Designing a minibinder against HPr-rel-A system PqqD family protein

The target is the HPr-rel-A system PqqD family protein from Dechloromonas.

Target sequence: MPEAIIFLQSTDLIFRVFEDEDLAVVYDPRNGNTHLFSIVAHELYQLLASAPATLQELKFSLFQRFSDDDQDMITAAVDAAFVQLQCADLIDIVAN

Starting binder sequence: MLLILTIKIKEDEDGDVKVSIEVDIDPSISPEELESIFDKLEAGVKEMYEYHKEKGNPELGQKMFEAAKEMLRKAFKEFLEELQ

In silico complex, binder last:
């Protein structure tokens, strides 16, 4: 799994970002579902929208963006955000 | 804090709007944080469904928002009781 490549299933999601609360409400027009994402899940979505990536590449990108935070905290936030994306049926995982 | 919150709204074959909500929130969340999250969710849902009303079907959009609002109020009350 660490070497698996993550692909985004859709780039058509509509976001309302609440930056002061580090949250986003997201609407998926494919199925009519509305989700509450962390700001980290929103960031992962944006990274994947530009290019497929491994989970380690996503974590590295977020370490750079949130460099003020403890790496253990960033890792936990990314793992939780990845679960949010999986539960939203937004990602495909392809084994190397 | 791990938070999974998904609202599923579907129009069934009879034209009725069905709403369900999936919630998995860190039990250490305070009641004040929980209320703030649900307020933000309601505001975002309203904005998104009003956007879709303007694009296509205002009657369906209104139904969807009212159903989502009712489900959010119910879920907030139930989840708040679980915290206490």
């Amino acid at each position: 799994m660490p070497e698996a490549i993550i692909f985004l299933q859709s780039t058509d999601l509509i976001f309302r970002v609440f930056e002061d609360e580090d949250l986003a409400v997201v609407y998926d027009p494919r199925n009519g579902n509305t989700h509450l994402f962390s700001i980290v899940a929103h960031e992962l979505y944006q990274l994947l929208a530009s290019a497929p990536a491994t989970l380690q590449e996503l974590k590295f990108s977020l370490f750079q963006r949130f460099s003020d935070d403890d790496q253990d905290m960033i890792t936990a936030a990314v793992d939780a955000a990845f679960v949010q994306l999986q539960c939203a049926d937004l990602i495909d995982i392809v084994a190397n | 804090m791990l938070l999974i919150l998904t609202i599923k709204i579907k129009e069934d074959e009879d034209g009725d709007v069905k709403v369900s909500i999936e919630v998995d929130i860190d039990p250490s969340i305070s009641p004040e944080e929980l209320e703030s999250i649900f307020d933000k969710l309601e505001a975002g849902v309203k904005e998104m469904y009003e956007y879709h009303k303007e694009k296509g079907n205002p009657e369906l959009g209104q139904k969807m928002f009212e159903a989502a609002k009712e489900m959010l109020r119910k879920a907030f009350k139930e989840f708040l009781e679980e915290l206490q």

No binder in this document has been made or tested; the structures and the effects on binding are all computed predictions.

Trial 1: What happens when the starting design takes three mutations, Thr6 to Phe, Ser36 to Asn and Met48 to Glu? In the binder's first strand, Thr6 hydrogen-bonds to the target's His35 and rests against it. In the first helix, Ser36 only grazes the target's Glu21, while Met48 lies against the target's Phe15, Arg16, Val25, Val26 and Tyr27.
Result: The trio is predicted to impair binding, so the starting design remains the best design so far. The variant has no reliable modelled pose, so its new contacts are unknown. One likely reason is that Glu48 brings a charge to a mostly nonpolar patch.

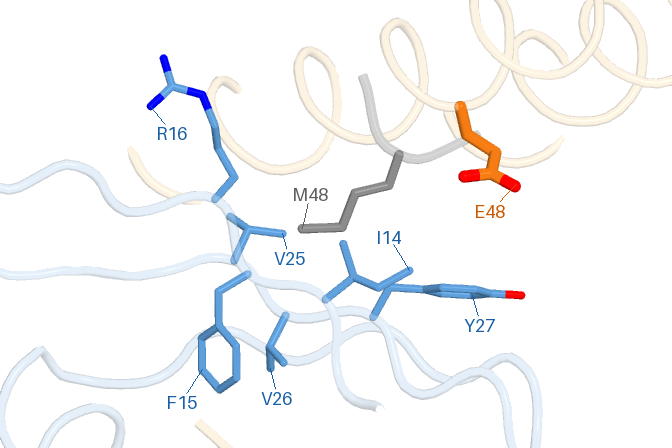
The binder's Met48 to Glu, laid onto the earlier design's pose, with the old side chain gray, the new one orange and the target's Ile14, Phe15, Arg16, Val25, Val26 and Tyr27 blue. The close-ups each come from a single predicted structure, whose polar contacts are dashed; the discussion ignores those that don't recur across predictions.

Trial 2: How does the best design so far respond to Leu5 to Met, Leu41 to Lys and Tyr49 to Ser? Leu5, in the first strand, pairs backbone to backbone with the target's Leu36 and also rests against it. Leu41, in the first helix, touches the same Leu36. Tyr49, further along that helix, lies on the target's Tyr27 and hydrogen-bonds to its Thr34.
Result: Computed binding goes down, and the mutations are dropped. The model cannot place this variant with confidence. Lys41 may contribute, since it swaps a nonpolar side chain for a charged one beside a leucine.

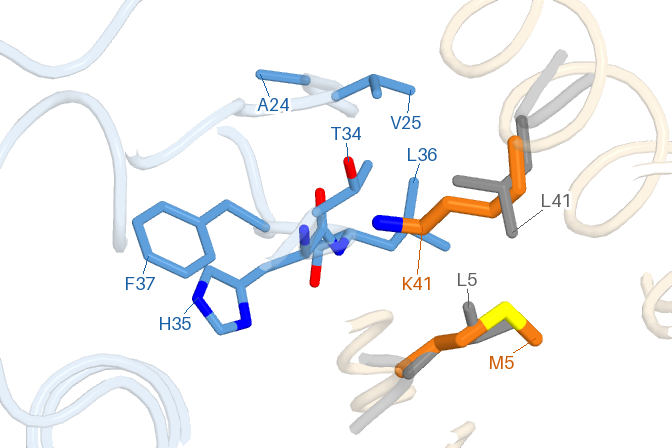
The binder's Leu5 to Met and Leu41 to Lys, laid onto the earlier design's pose, with the target's Ala24, Val25, Thr34, His35, Leu36 and Phe37.

Trial 3: Can the first strand take Leu5 to Arg together with Lys10 to Tyr? Leu5 has the backbone pairing and side-chain contact with the target's Leu36 described above. Lys10, near the strand's end, has no lasting contact with the target.
Result: The pair is predicted to be damaging and is not kept. Again the pose is too uncertain to read contacts from. A plausible cause is the charge of Arg5, a poor match for the target's nonpolar Leu36.

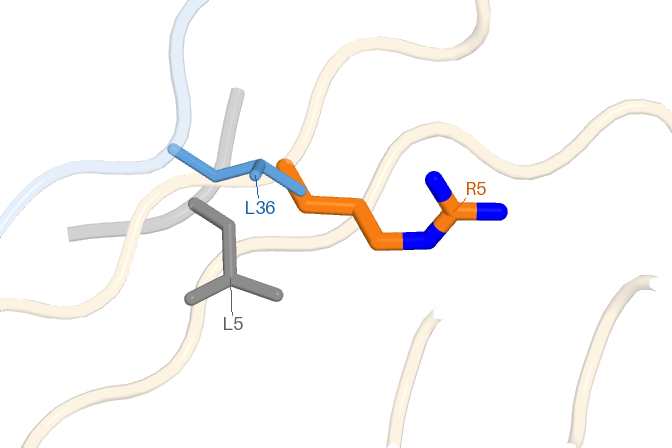
The binder's Leu5 to Arg, with the target's Leu36.

Trial 4: What do two modest changes do, Leu5 to Ile in the strand and Ile37 to Val in the first helix? Leu5 is the residue paired with the target's Leu36, and Ile37 lightly touches the target's Leu23 and Leu36.
Result: This combination is predicted to improve binding and becomes the best design so far. Ile5 keeps both the backbone pairing and the contact with Leu36, and Val37 still makes only light contact. Elsewhere, Thr6 gains a contact with the target's Asn33 while Lys8 loses its firm one. These small shifts do not really explain the gain.

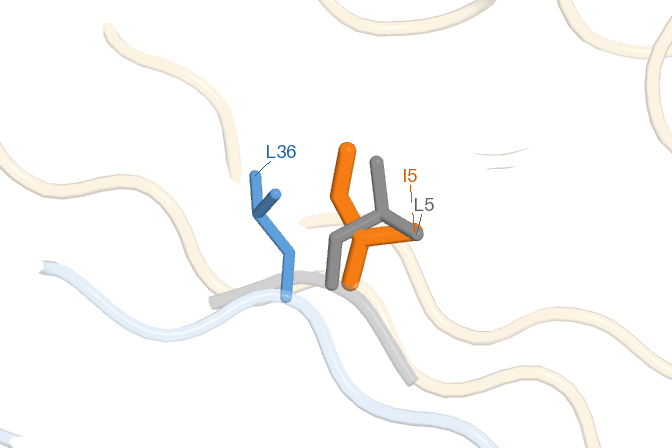
The binder's Leu5 to Ile, with the target's Leu36.

Trial 5: Starting from that new best, what do Ile4 to Leu and Met64 to Tyr do? Ile4, in the first strand, brushes the target's Val83. Met64, in the second helix, lightly touches the target's Tyr27.
Result: The pair is predicted to diminish binding, so the best design is unchanged. No trustworthy pose is available, and the slight contacts beforehand do not account for the loss.

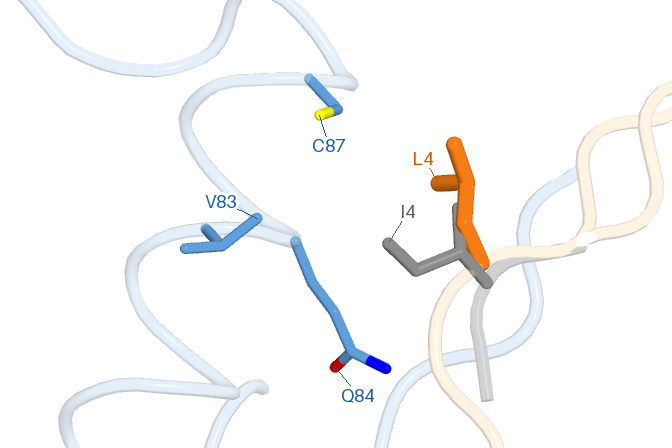
The binder's Ile4 to Leu, with the target's Val83, Gln84 and Cys87.

Trial 6: How does the first helix respond to Tyr51 to Pro and His52 to Ile? Tyr51 now rests against the target's Ile14, Tyr27 and Pro29, and His52 hydrogen-bonds to the target's Tyr27.
Result: Computed binding goes down sharply, and both mutations are discarded. The variant's contacts cannot be modelled reliably. Proline commonly disrupts a helix, which may be much of the problem here.

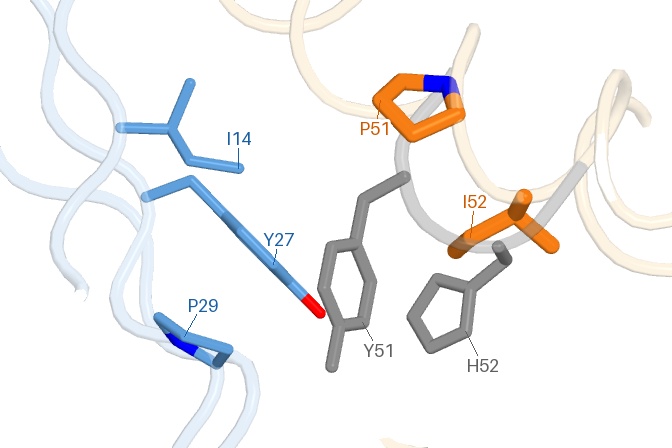
The binder's Tyr51 to Pro and His52 to Ile, with the target's Ile14, Tyr27 and Pro29.

Trial 7: What follows from Lys8 to Met in the strand and Gly44 to Ala in the first helix? Lys8 lightly touches the target's Asn33. Gly44 sits close to the target's Arg16 and Val25 without much contact.
Result: The two together are predicted to be strongly damaging and are not carried forward. With no dependable pose, and only light contacts beforehand, the size of the drop stays unexplained.

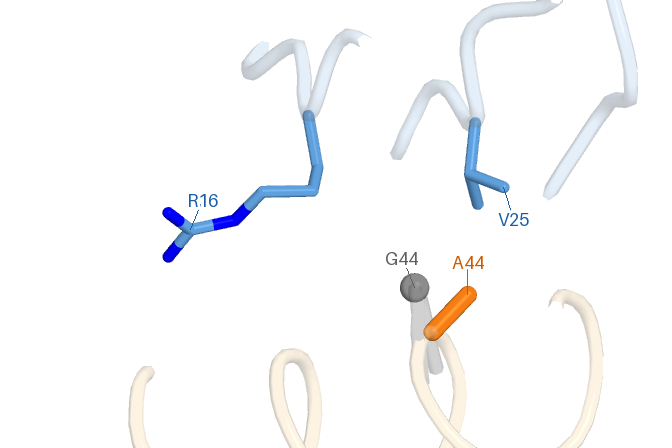
The binder's Gly44 to Ala, with the target's Arg16 and Val25.

Trial 8: Could Lys8 to Gln and Ala43 to Trp suit the interface? Lys8 again has its light contact with the target's Asn33. Ala43, in the first helix, lies against the target's Phe18.
Result: This pair is predicted to impair binding, and the best design so far stands. The computed pose is not reliable. Trp43 is far larger than alanine, so it may not fit in the space beside Phe18.

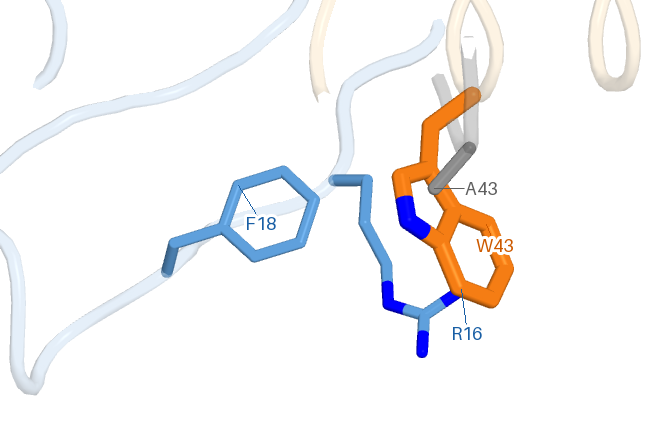
The binder's Ala43 to Trp, with the target's Arg16 and Phe18.

Trial 9: What do Val37 to Gly and Leu41 to Pro do to the first helix? Val37 makes light contact with the target's Leu23 and Leu36, while Leu41 rests against the target's Val25 and Leu36.
Result: Binding is predicted to fall steeply, and neither mutation is kept. The variant's pose is not confident. Proline within a helix is a likely source of trouble, though the trial does not separate it from the glycine.

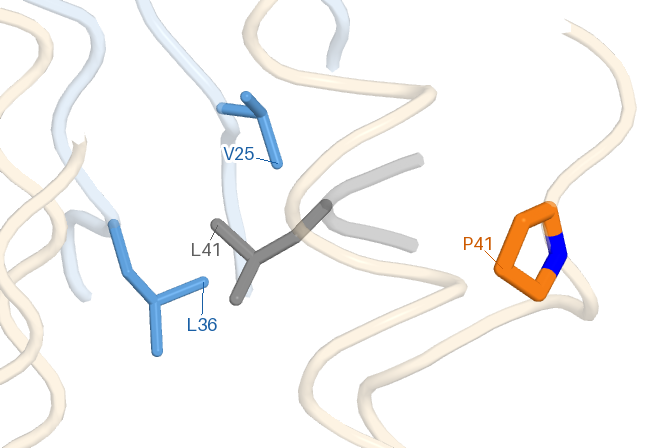
The binder's Leu41 to Pro, laid onto the earlier design's pose, with the target's Val25 and Leu36.

Trial 10: How are Ile4 to Glu and His52 to Tyr received? Ile4 touches the target's Val83 lightly, and His52 hydrogen-bonds to the target's Tyr27.
Result: The pair is predicted to be highly damaging, so the best design does not change. Its contacts cannot be assigned. Glu4 would put a charge near a nonpolar valine, which may contribute.

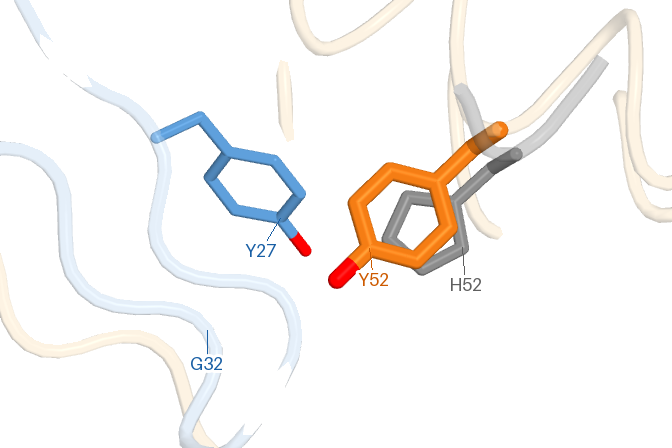
The binder's His52 to Tyr, laid onto the earlier design's pose, with the target's Tyr27 and Gly32.

Trial 11: What is the effect of Ile9 to Pro, in the strand, with Leu41 to Met, in the helix? Ile9 skims the target's Asn31, Gly32 and Asn33. Leu41 rests against the target's Val25 and Leu36.
Result: The pair is predicted to boost binding by a large margin and becomes the best design so far. Pro9 now sits firmly on Gly32, and Met41 reaches Val25, Thr34, His35 and Leu36. Methionine's long, flexible side chain may help it touch more of the target, but the trial cannot divide the credit between the two.

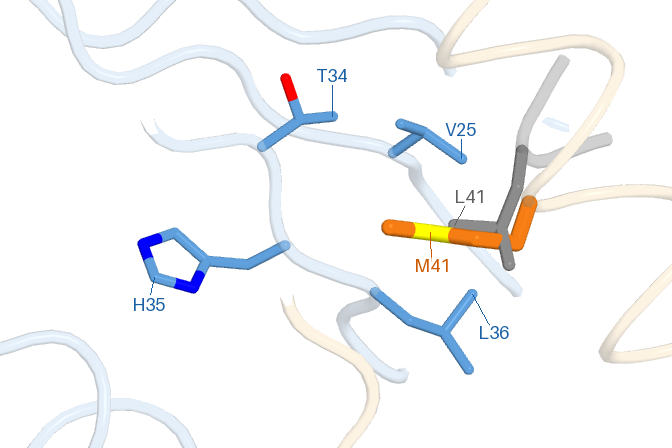
The binder's Leu41 to Met, with the target's Val25, Thr34, His35 and Leu36.

Trial 12: Does the improved design accept Leu3 to Ser, Lys40 to Ile and Lys53 to Met? Leu3 rests against the target's Leu36, and its backbone hydrogen-bonds to the target's Gln84. Lys40 lies along the target's Phe18, Glu21 and Leu23, and Lys53 touches the target's Tyr27.
Result: The trio is predicted to be tolerated, with binding about level, so the best design stays as it was. Ser3 keeps only faint contact with Leu36 and Gln84, whereas Ile40 and Met53 keep the contacts of the lysines they replace. That preserved contact may be why the change costs so little.

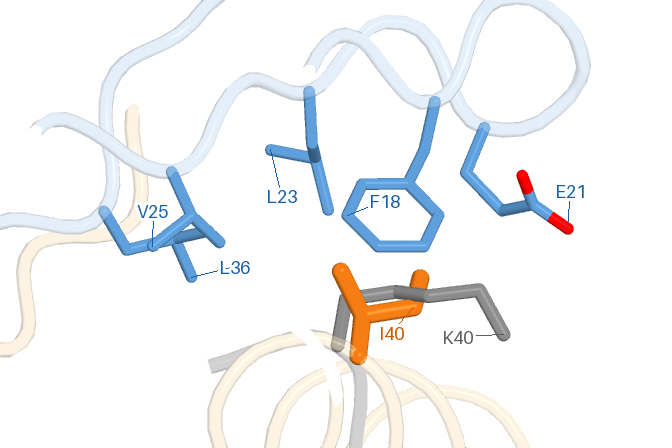
The binder's Lys40 to Ile, with the target's Phe18, Glu21, Leu23, Val25 and Leu36.

Trial 13: What do Ile7 to Val, Glu11 to Val and Phe79 to Glu do? Ile7 pairs backbone to backbone with the target's Thr34. Glu11, in the same strand, and Phe79, in the second helix, have no steady contact with the target.
Result: Together they are predicted to be advantageous, and this becomes the best design so far. Val7 keeps the backbone pairing, the other two positions remain out of contact, and Val37 gains a contact with the target's Leu23. The contacts alone give little reason for the improvement.

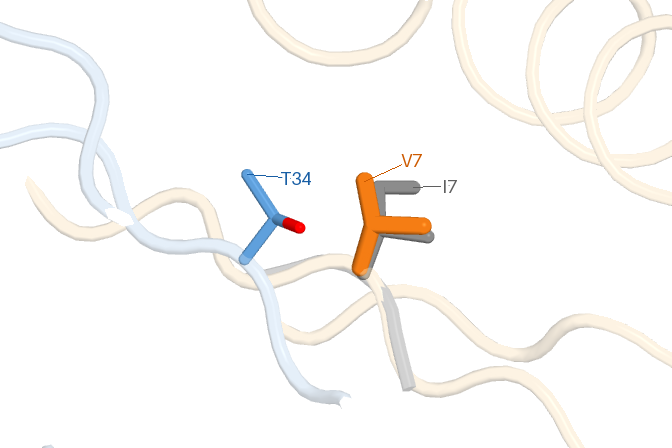
The binder's Ile7 to Val, with the target's Thr34.

Trial 14: Does it matter if Met1 becomes Asp and Ile5 becomes Leu? Met1, in the opening loop, barely meets the target's Ala80. Ile5 pairs with the target's Leu36 through its backbone and rests against it.
Result: Computed binding hardly moves, and the best design is retained. Leu5 keeps both interactions with Leu36, and Asp1 still only grazes Ala80. Isoleucine and leucine are similar in size and both nonpolar, which fits the small effect.

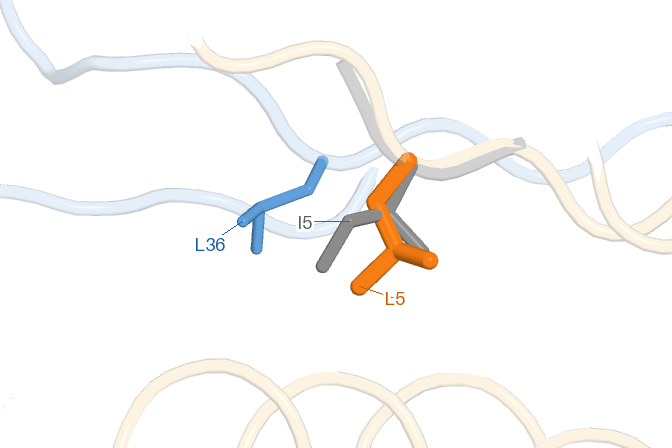
The binder's Ile5 to Leu, with the target's Leu36.

Trial 15: What if Ile5 becomes Thr instead, alongside Ala43 to Asn? Ile5 has the same two interactions with the target's Leu36, and Ala43 lightly touches the target's Phe18.
Result: The pair is predicted to diminish binding greatly and is rejected. Thr5 keeps the backbone pairing but loses the side-chain contact with Leu36, and Asn43 has no steady contact. Threonine is smaller and more polar than isoleucine, a likely part of the loss.

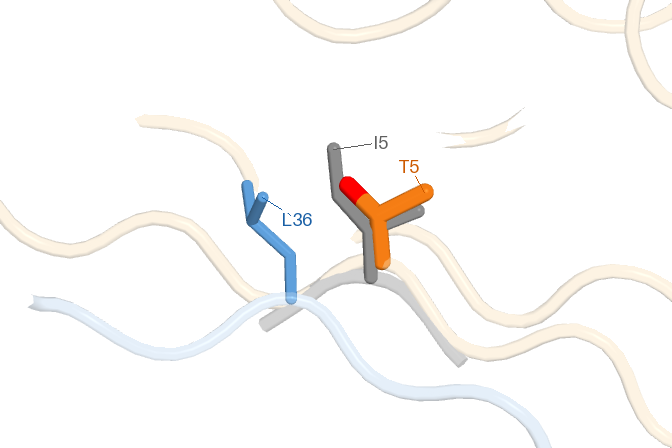
The binder's Ile5 to Thr, with the target's Leu36.

Trial 16: Can the first helix carry Gly44 to Phe and His52 to Val? Gly44 lies close to the target's Phe18 and Val25, touching them only lightly. His52 no longer has a steady contact.
Result: Binding is predicted to go down, and the best design holds. Yet Phe44 touches the target's Ile14, Arg16, Val25, Val26, Tyr27 and Thr34, and Val52 lightly meets Tyr27. Meanwhile Ile4 loses its contacts with the target's Gln84 and Cys87, and Thr6 loses Asn33. The bulk of Phe44 may disturb the fit elsewhere.

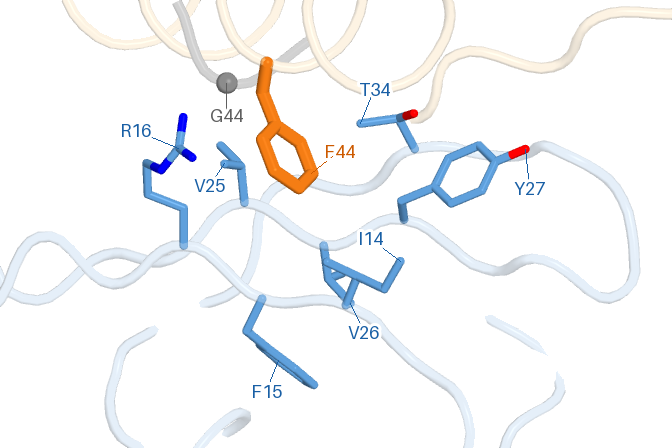
The binder's Gly44 to Phe, with the target's Ile14, Phe15, Arg16, Val25, Val26, Tyr27 and Thr34.

Trial 17: What happens with Lys8 to Asp and Lys40 to Met? Lys8 rests on the target's Asn33, and Lys40 lies against the target's Phe18 and Glu21.
Result: The two are predicted to be severely damaging and are left out. Still, Asp8 stays on Asn33, and Met40 touches Phe18, Glu21 and also Leu23. The contacts therefore do not explain the drop.

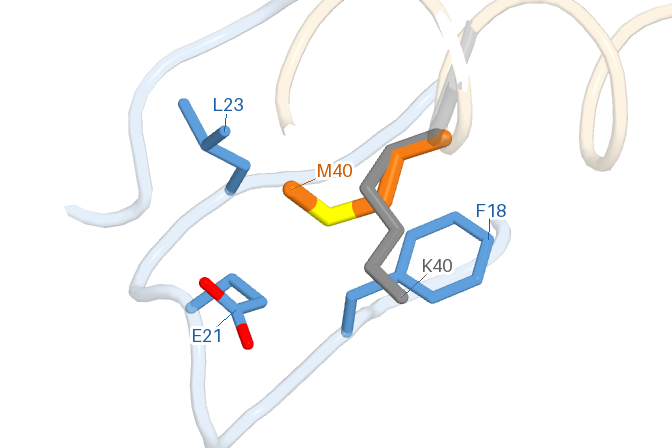
The binder's Lys40 to Met, with the target's Phe18, Glu21 and Leu23.

Trial 18: How does the best design so far handle Pro9 to Ala, Glu47 to Arg and Met48 to Glu? Pro9 sits on the target's Gly32. Glu47 forms a salt bridge with the target's Arg16, and Met48 covers the target's Ile14, Phe15, Arg16, Val26 and Tyr27.
Result: The trio is predicted to impair binding severely, and the best design is kept. The modelled pose shifts: Ala9 makes only light contact, Arg47 barely meets Arg16, and Glu48 keeps only Tyr27. Placing Arg47 near Arg16 sets like charges together, a probable contributor.

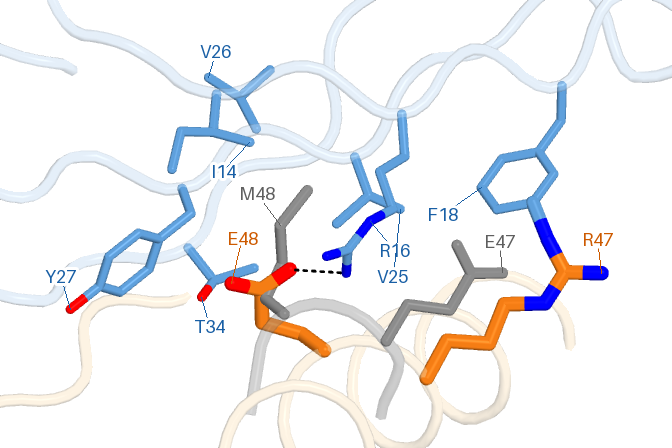
The binder's Met48 to Glu and Glu47 to Arg, with the target's Ile14, Arg16, Phe18, Val25, Val26, Tyr27 and Thr34.

The overall best is the design from Trial 13, predicted to bind far better than the starting design. It carries Leu5 to Ile, Ile7 to Val, Ile9 to Pro, Glu11 to Val, Ile37 to Val, Leu41 to Met and Phe79 to Glu.

Final binder sequence: MLLIITVKPKVDEDGDVKVSIEVDIDPSISPEELESVFDKMEAGVKEMYEYHKEKGNPELGQKMFEAAKEMLRKAFKEELEELQ

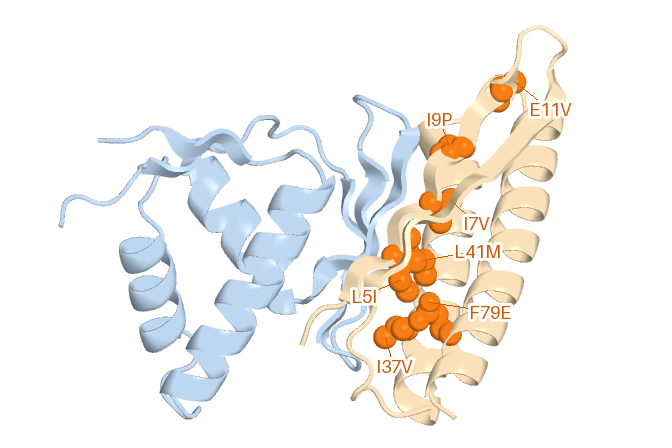
The whole final complex, with the target pale blue, the binder pale orange and the side chains that differ from the start shown as orange spheres.

What this target wants, as far as the predictions go, is a binder strand paired with its own strand around Thr34 and Leu36, and a helix laid across its nonpolar surface. In the binder's strand, position 5 favors a nonpolar side chain of good size: isoleucine and leucine hold up, while threonine and arginine appear only in losing combinations. Position 7 accepts valine with its backbone pairing intact. Proline at position 9 belongs to a strongly favored pair, and its contact with the target's Gly32 weakens when alanine replaces it. Lys8 is best left alone, since every combination that changes it fares worse, for reasons the contacts do not show.

In the helix, position 41 favors a flexible nonpolar side chain such as methionine; lysine and proline there both come with losses. Met48 suits the nonpolar patch around the target's Phe15, Val26 and Tyr27, and both combinations that put glutamate there are damaging. Glu47 matches the positive charge of the target's Arg16. Position 40 is less clear, because isoleucine is tolerated in one combination while methionine appears in a severe failure.

The predictions favor avoiding proline inside the helix, charges facing nonpolar target residues, and bulky side chains at positions 43 and 44. Most mutations were tried in combination, so these lessons are leads rather than settled rules. Extra contacts alone are no guarantee of better predicted binding, as Phe44 shows.